Student: The target is archaeal prefoldin subunit beta: MTSELPPQIQNQIAQLQQVQQQVQALSMQKSQIEAMQKESKMALEELERLADDAVIYRSVGELVIKTTKEESVSKLKDREETLSLRLQSISRQEERLTARFKQLQEQIQQALGPRAQ

The starting antibody Fv, with heavy (HC) and light (LC) chains each numbered sequentially, is: VH: EVQLVQSGAEVKKPGASVKVSCKASGYTFTDHTIHWVRQAPGQGLEWIGGINLKKGKTKYRQKFQGRVTMTADTSTSTVYMELSSLRSEDTAVYYCARAKTVNLSGGFDYGFDVWGQGTLVTVSS VL: DVQVTQSPSSLSASVGDRVTITCRSSQSSPEKSLLIYASWYLHKPGKAPQLLIYETYFRASGVPDRFSGSGSGTDFTLTISSLQPEDFATYYCMQETPGISTFGQGTKVEIK

Folding the sequences together gives this model.
Amino acid sequence: MTSELPPQIQNQIAQLQQVQQQVQALSMQKSQIEAMQKESKMALEELERLADDAVIYRSVGELVIKTTKEESVSKLKDREETLSLRLQSISRQEERLTARFKQLQEQIQQALGPRAQ
Amino acid sequence: EVQLVQSGAEVKKPGASVKVSCKASGYTFTDHTIHWVRQAPGQGLEWIGGINLKKGKTKYRQKFQGRVTMTADTSTSTVYMELSSLRSEDTAVYYCARAKTVNLSGGFDYGFDVWGQGTLVTVSS
Amino acid sequence: DVQVTQSPSSLSASVGDRVTITCRSSQSSPEKSLLIYASWYLHKPGKAPQLLIYETYFRASGVPDRFSGSGSGTDFTLTISSLQPEDFATYYCMQETPGISTFGQGTKVEIK
Repeated sequence: MTSELPPQIQNQIAQLQQVQQQVQALSMQKSQIEAMQKESKMALEELERLADDAVIYRSVGELVIKTTKEESVSKLKDREETLSLRLQSISRQEERLTARFKQLQEQIQQALGPRAQ
Repeated sequence: EVQLVQSGAEVKKPGASVKVSCKASGYTFTDHTIHWVRQAPGQGLEWIGGINLKKGKTKYRQKFQGRVTMTADTSTSTVYMELSSLRSEDTAVYYCARAKTVNLSGGFDYGFDVWGQGTLVTVSS
Repeated sequence: DVQVTQSPSSLSASVGDRVTITCRSSQSSPEKSLLIYASWYLHKPGKAPQLLIYETYFRASGVPDRFSGSGSGTDFTLTISSLQPEDFATYYCMQETPGISTFGQGTKVEIK
């Protein structure tokens, strides 16, 4: 549909579409990680209410393995830290991609000039 | 100008150890992690491990665990990698590289933006 | 340990060609796959590797816009939209997880 536009504008539109796809991918990843973070926080809160000697099981592939409250809390805290760091990284990626998207929009508008208005 | 300058080539016999240095300049030394990567003749790049300079924490690829030690001297802005019990398959060019972003908690290291010139280590009988 | 496989291992191309290189992890955990980033490097004999793409999408300083990165999970792609004479080299992806980095085996791009 844009093949009749000047080649440099066609390239800028292609780059804009690529950035949109990247932002959509990041948004999906962010939602998935936020859901995992919420689940981890809820599990940690429930574990903290249990007695120190409570019987706890975790799934490992096809196995169900007995574990301890102490080990479970430690693993959930490590998971929470990892998920938090990933969300911070995604936020930086989103900011940079959003800035690039805006820059490309401005470049396309400049190239079209008053004719587009 | 950000630079990583490595020590010179080494020739070692099997069973010996080698210690390669990597001197950083042009940036705040403790703000970036330093990693070691090697390339054996005819082979691809292989990550060995890395060191977090603020915490002194190291992480190594499992195949090198027990044979590699990474240390740093902040007063000279120098990182060292020592590889022990050398074998002929350890013959390679060894690179140090700086991660682009600071990893203070053991999270992500976002690509290696500055590389040393490489140090050839030859292990031969 | 996770293995990272690039495809193709080598290719022949002409100046102006579009080149696509893929990078796939052996990681099987859905949770750990969400935590993978890719970076891409150009490597010529006798020189240190050069960073092209970091955090999956972003060009390093001074890298031309003909280089682009994409992907998520365990599958990542480097694209060179119009190959230039200086682009004949070996390309490596590196997949990063918390605390562990793993290189692919490399892709040699040769002049046809």

All structures and binding effects here are predicted from modelled interfaces, not measured.

Can you tell me whether LC E31D damages the interface? The glutamate rests against target M36 and forms a salt bridge with R79.

Tutor: Yes, predicted binding suffers, and the candidate has no reliable pose. Aspartate keeps the charge but is one carbon shorter, so it may not reach target R79 as well.

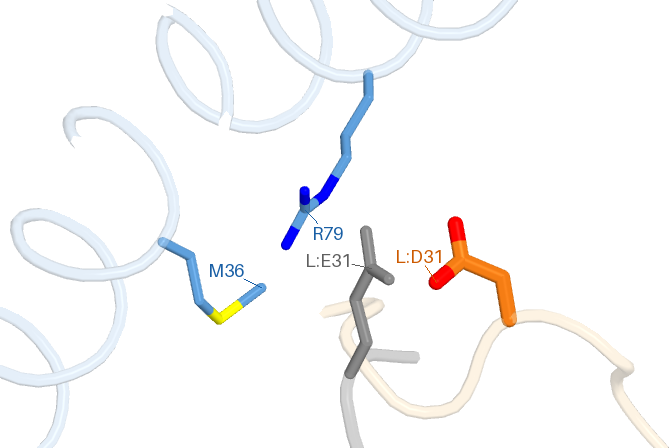
LC E31D overlaid on the parent's pose, with the old side chain gray, the new one orange, and target M36 and R79 blue. Throughout, dashed lines are the polar contacts of just the one model drawn; the text goes by what most predictions agree on, which may be fewer bonds.

Student: LC F58 lies against target Q93, R96 and L97. Would F58N make the binder better?

Tutor: Probably not; it looks far worse, and its placement becomes uncertain. A small polar amide presumably cannot replace the ring's broad nonpolar surface.

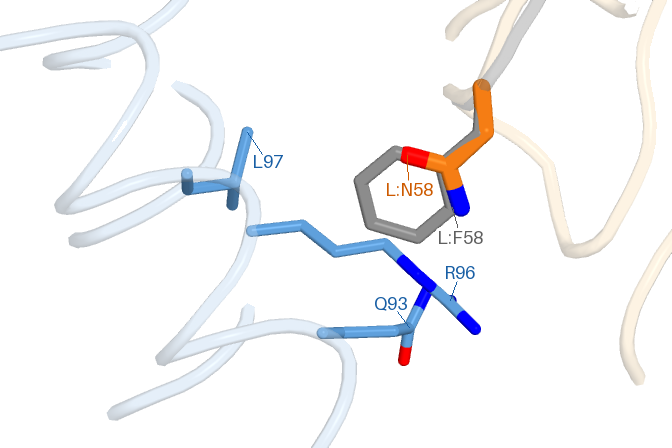
LC F58N with target Q93, R96 and L97.

Student: LC L35 touches target R86. Does the L35N variant lose affinity?

Tutor: Yes, a loss is predicted. No dependable pose emerges, but leucine may suit the arginine's hydrocarbon stem better than asparagine does.

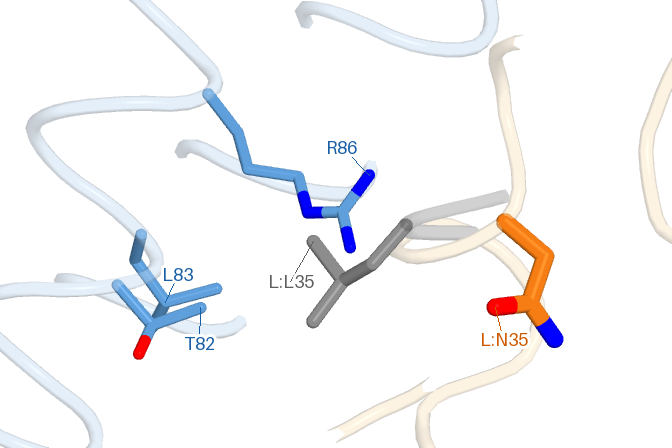
LC L35N with target T82, L83 and R86.

Student: LC P30 has no stable contact with the target. Does P30L harm the interface?

Tutor: No, it is expected to benefit binding, and it joins the parent sequence. Leucine makes no lasting contact here either, so contacts don't explain the gain. Removing proline may relieve a backbone constraint in CDR-L1.

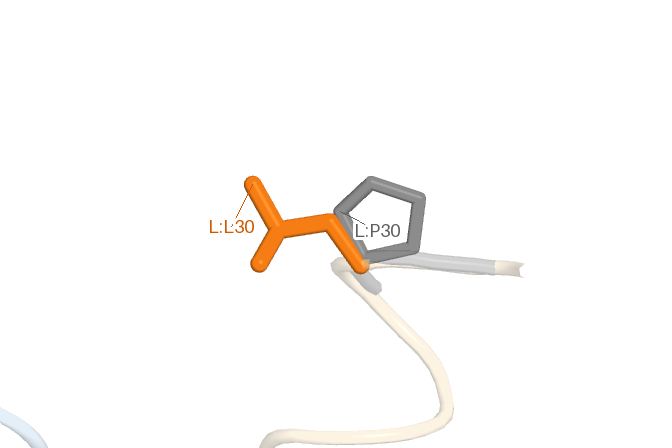
LC P30L, with no target residue near enough to draw.

Student: LC Y37 hydrogen-bonds to target R86 and S89 and presses against both, as well as Q93. Would Y37L improve the binder?

Tutor: Probably, yes, and it is carried forward. Leucine leans on target R86 without those hydrogen bonds, while LC L35 gains contact with target T82. The smaller residue may let the loop settle more comfortably.

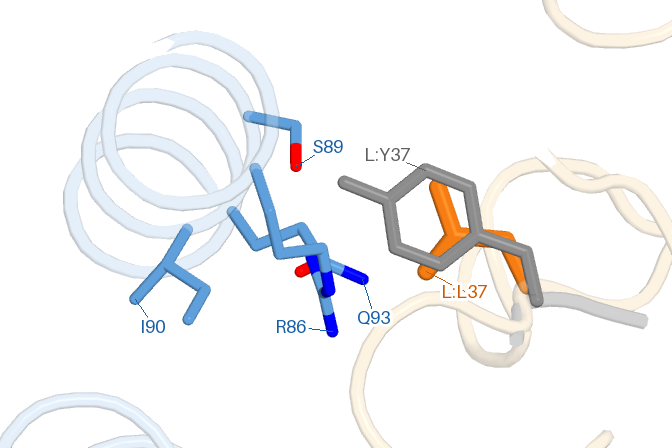
LC Y37L with target R86, S89, I90 and Q93.

Student: LC E55 has a salt bridge to target R96 and a backbone hydrogen bond with Q93. Does E55I cost affinity?

Tutor: Yes, predicted affinity falls sharply, with no trustworthy pose. Isoleucine cannot pair with arginine, which probably leaves this positive patch without a needed countercharge.

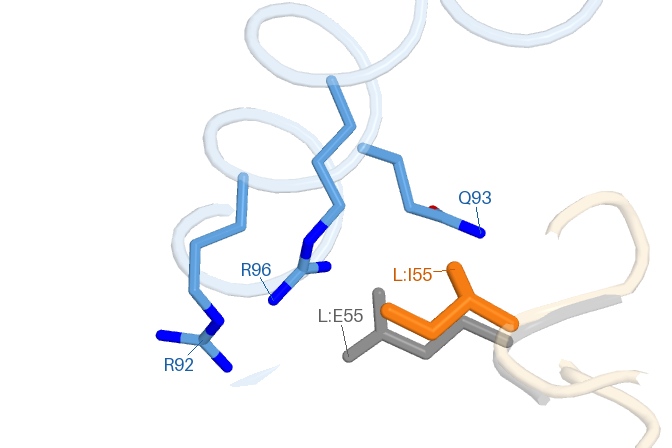
LC E55I overlaid on the parent's pose, with target R92, Q93 and R96.

Student: HC F108 contacts target L85 and R86, and LC Y57 contacts target Q22 and L26. Does HC F108Y/LC Y57F damage the interface?

Tutor: No, modelled binding improves, and both mutations enter the parent sequence. Keeping those contacts, HC Y108 adds target S89, and LC F57 adds target Q93 and L97. Broader packing may explain the gain, though neither mutation can be credited alone.

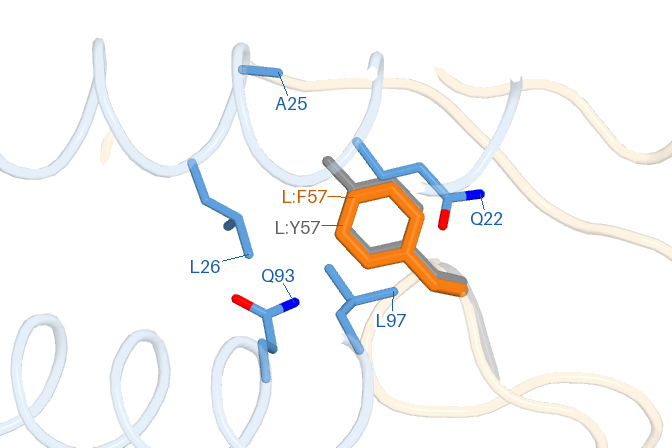
LC Y57F with target Q22, L26, Q93 and L97.

Student: LC L30 now touches target M36. Would L30N make a better binder?

Tutor: Probably not; it looks unchanged, so leucine stays. Asparagine has no persistent contact, and the backbone hydrogen bond from LC G69 to target Q22 disappears. Neither lost interaction seems essential.

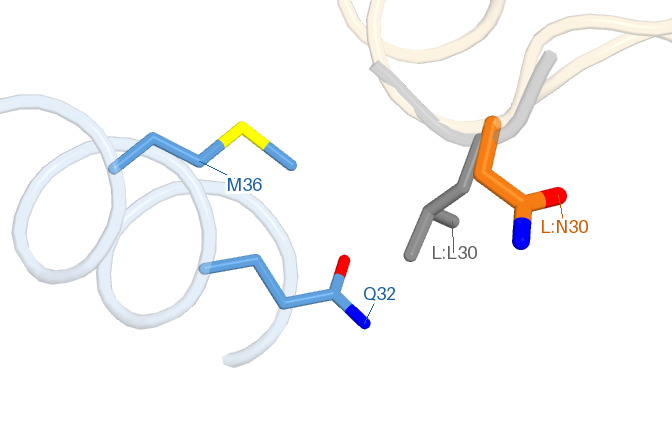
LC L30N with target Q32 and M36.

Student: HC G107 only grazes target L85. Does the G107Y candidate lose affinity?

Tutor: Yes, computed affinity drops. Tyrosine packs against target E81 and L85, while LC G69 loses its bond to target Q22. That bond went without penalty before, so the contacts offer little explanation. Perhaps CDR-H3 needs glycine's flexibility or small size.

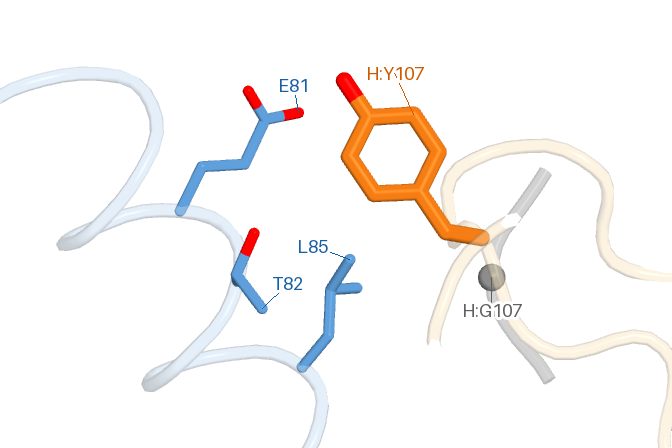
HC G107Y with target E81, T82 and L85.

Student: HC Y110 sits against target S89 and R92, and LC P98 against target L85. Could you tell me whether HC Y110F/LC P98L hurts the interface?

Tutor: Yes, predicted binding suffers badly. HC F110 holds no steady contact, LC L98 meets target T82 instead, and LC F57 loses target Q93. The hydroxyl, the proline's rigidity or both may matter.

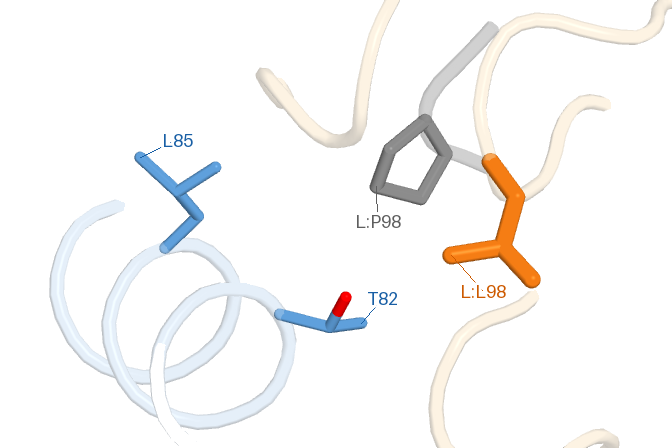
LC P98L with target T82 and L85.

Student: HC Y108 covers target L85, R86 and S89, while LC L35 meets target T82 and R86. Would HC Y108I/LC L35H help?

Tutor: Probably not; it looks worse. LC H35 adds target L83, but HC I108 disengages, HC Y110 loses target S89 and R92, and LC F57 loses target Q93. Removing the ring may unsettle CDR-H3, although the histidine could share the blame.

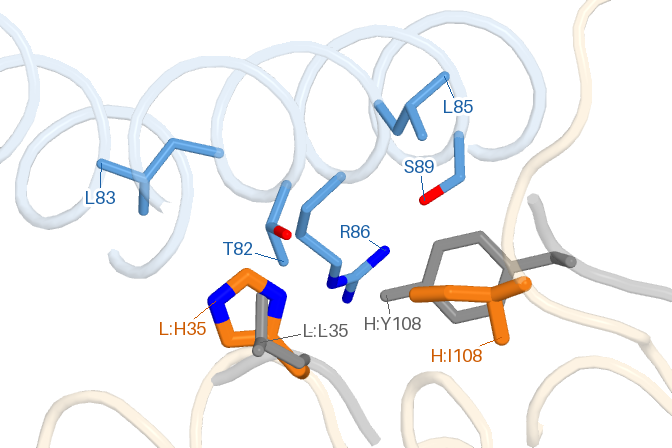
HC Y108I/LC L35H with target T82, L83, L85, R86 and S89.

Student: Returning to LC L30, which rests on target M36, does L30H give up affinity?

Tutor: No, predicted affinity is preserved, and the parent sequence stays. Histidine hydrogen-bonds to target Q32 and LC Y54 to target R96, while LC G69 loses its bond to target Q22. Since leucine, asparagine and histidine fare alike, the earlier gain probably comes from removing proline.

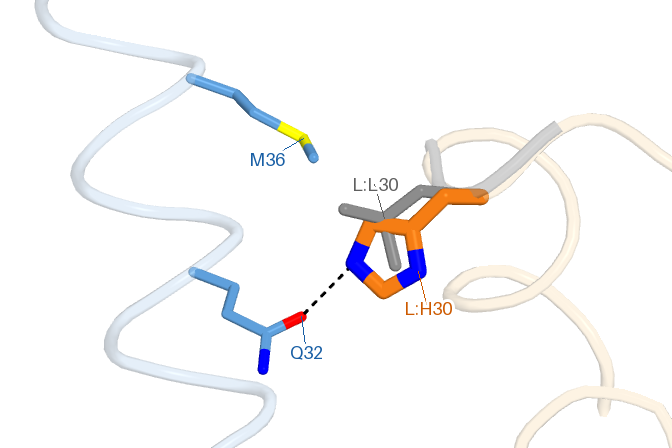
LC L30H with target Q32 and M36.

Student: LC L34 nestles among target Q29, Q32, I33 and M36, with a backbone hydrogen bond to R86. Does L34S damage the interface?

Tutor: Yes, binding is expected to suffer greatly, and no convincing pose remains. Serine could offer the same backbone bond, so the likelier cause is lost hydrophobic bulk.

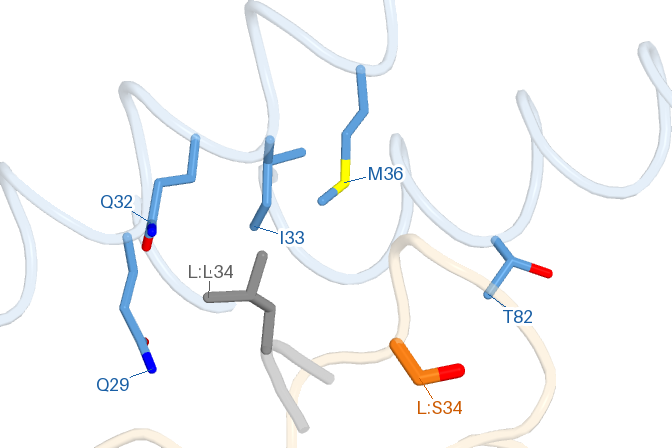
LC L34S overlaid on the parent's pose, with target Q29, Q32, I33 and M36.

Student: LC L37 now just brushes target R86, S89 and Q93, and LC T56 skims target Q93. Would LC L37Y/T56S make the binder better?

Tutor: Probably not; it looks far worse. Tyrosine packs and hydrogen-bonds with all three, LC S56 still skims target Q93, and LC Y54 gains a bond to target R96. However, HC Y110 loses target R92 and LC P98 loses target L85. The bulky ring may displace neighboring loops, consistent with the earlier preference for leucine, but T56S may contribute too.

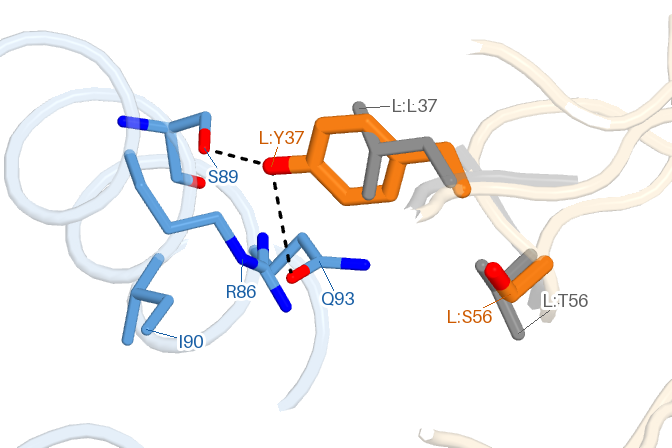
LC L37Y/T56S with target R86, S89, I90 and Q93.

Student: LC F58 still lies on target Q93, R96 and L97. Does the F58Y variant lose affinity?

Tutor: Yes, modelled affinity declines. Tyrosine keeps those contacts and hydrogen-bonds to the backbone of target Q93, and LC Y54 bonds to target R96, so the contacts don't account for it. Partly burying the hydroxyl may cost more than the bonds repay.

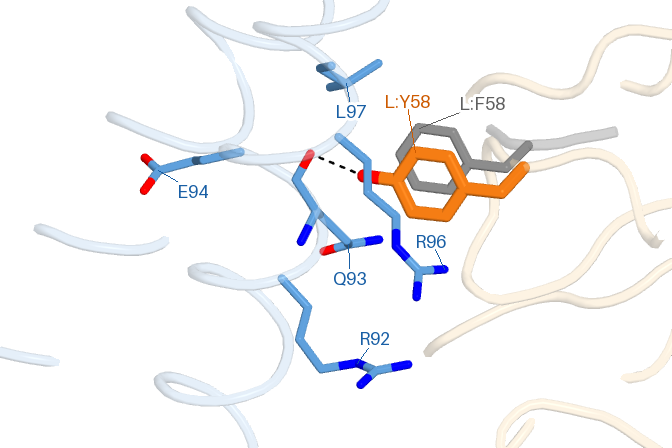
LC F58Y with target R92, Q93, E94, R96 and L97.

Student: With HC Y108 on target L85, R86 and S89, and LC framework residue Y54 on target R96, does HC Y108L/LC Y54W harm the interface?

Tutor: Yes, predicted binding suffers severely. LC W54 keeps target R96 and LC L37 settles against target R86, but HC L108 has no stable contact. HC Y110 also loses target S89 and R92, and LC P98 loses target L85. This echoes the candidate carrying HC Y108I and suggests the ring supports its neighbors, though neither candidate isolates that effect.

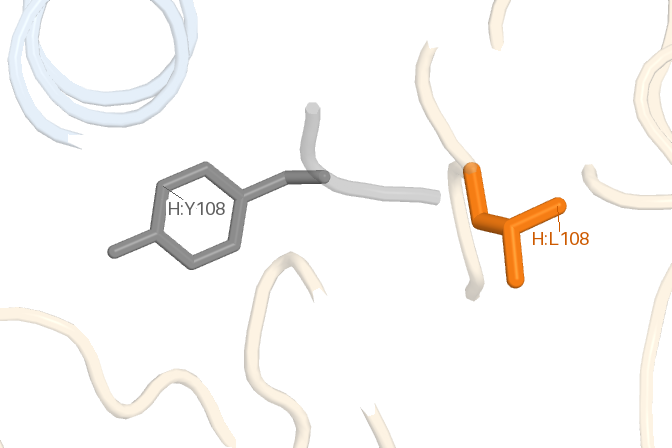
HC Y108L with the parent overlaid on the new pose and no target residue near enough to draw.

Student: Which design is best overall?

Tutor: The one carrying HC F108Y and LC P30L/Y37L/Y57F, which is predicted to be far better than the start and has a confidently modelled interface: VH: EVQLVQSGAEVKKPGASVKVSCKASGYTFTDHTIHWVRQAPGQGLEWIGGINLKKGKTKYRQKFQGRVTMTADTSTSTVYMELSSLRSEDTAVYYCARAKTVNLSGGYDYGFDVWGQGTLVTVSS VL: DVQVTQSPSSLSASVGDRVTITCRSSQSSLEKSLLILASWYLHKPGKAPQLLIYETFFRASGVPDRFSGSGSGTDFTLTISSLQPEDFATYYCMQETPGISTFGQGTKVEIK

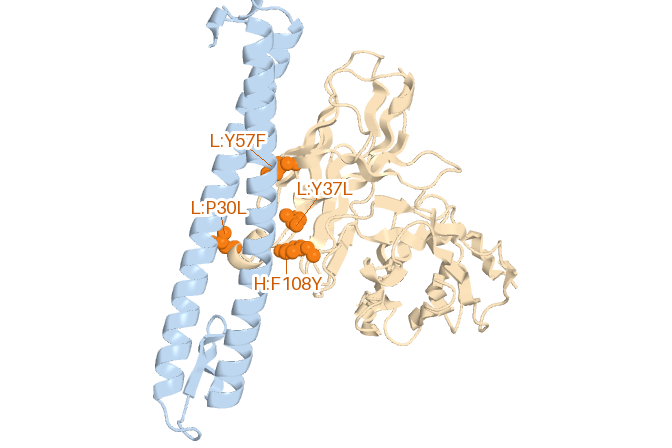
The final complex, with the target pale blue, the binder pale orange and the side chains that differ from the start as orange spheres.

Student: What does this target want from a binder?

Tutor: The predictions favor nonpolar packing along its helices, with glutamates facing its arginines. In CDR-L1, that means LC L34 against target I33 and M36, LC L35 against target T82 and R86, and LC E31 reaching target R79. In CDR-L2, LC E55 pairs with target R92 and R96, while LC F57 and F58 cover the patch around target L26, Q93 and L97.

Around target L85 and S89, they favor keeping aromatic HC Y108 and Y110 along with LC P98, although that evidence comes from paired mutations. LC position 37 does better with leucine than tyrosine, and LC position 30 accepts varied replacements for proline.

They argue against shortening LC E31, removing the charge at LC E55, putting polar groups at LC L34, L35 or F58, and placing a large ring at HC G107. Extra hydrogen bonds or contacts alone do not ensure better predicted binding.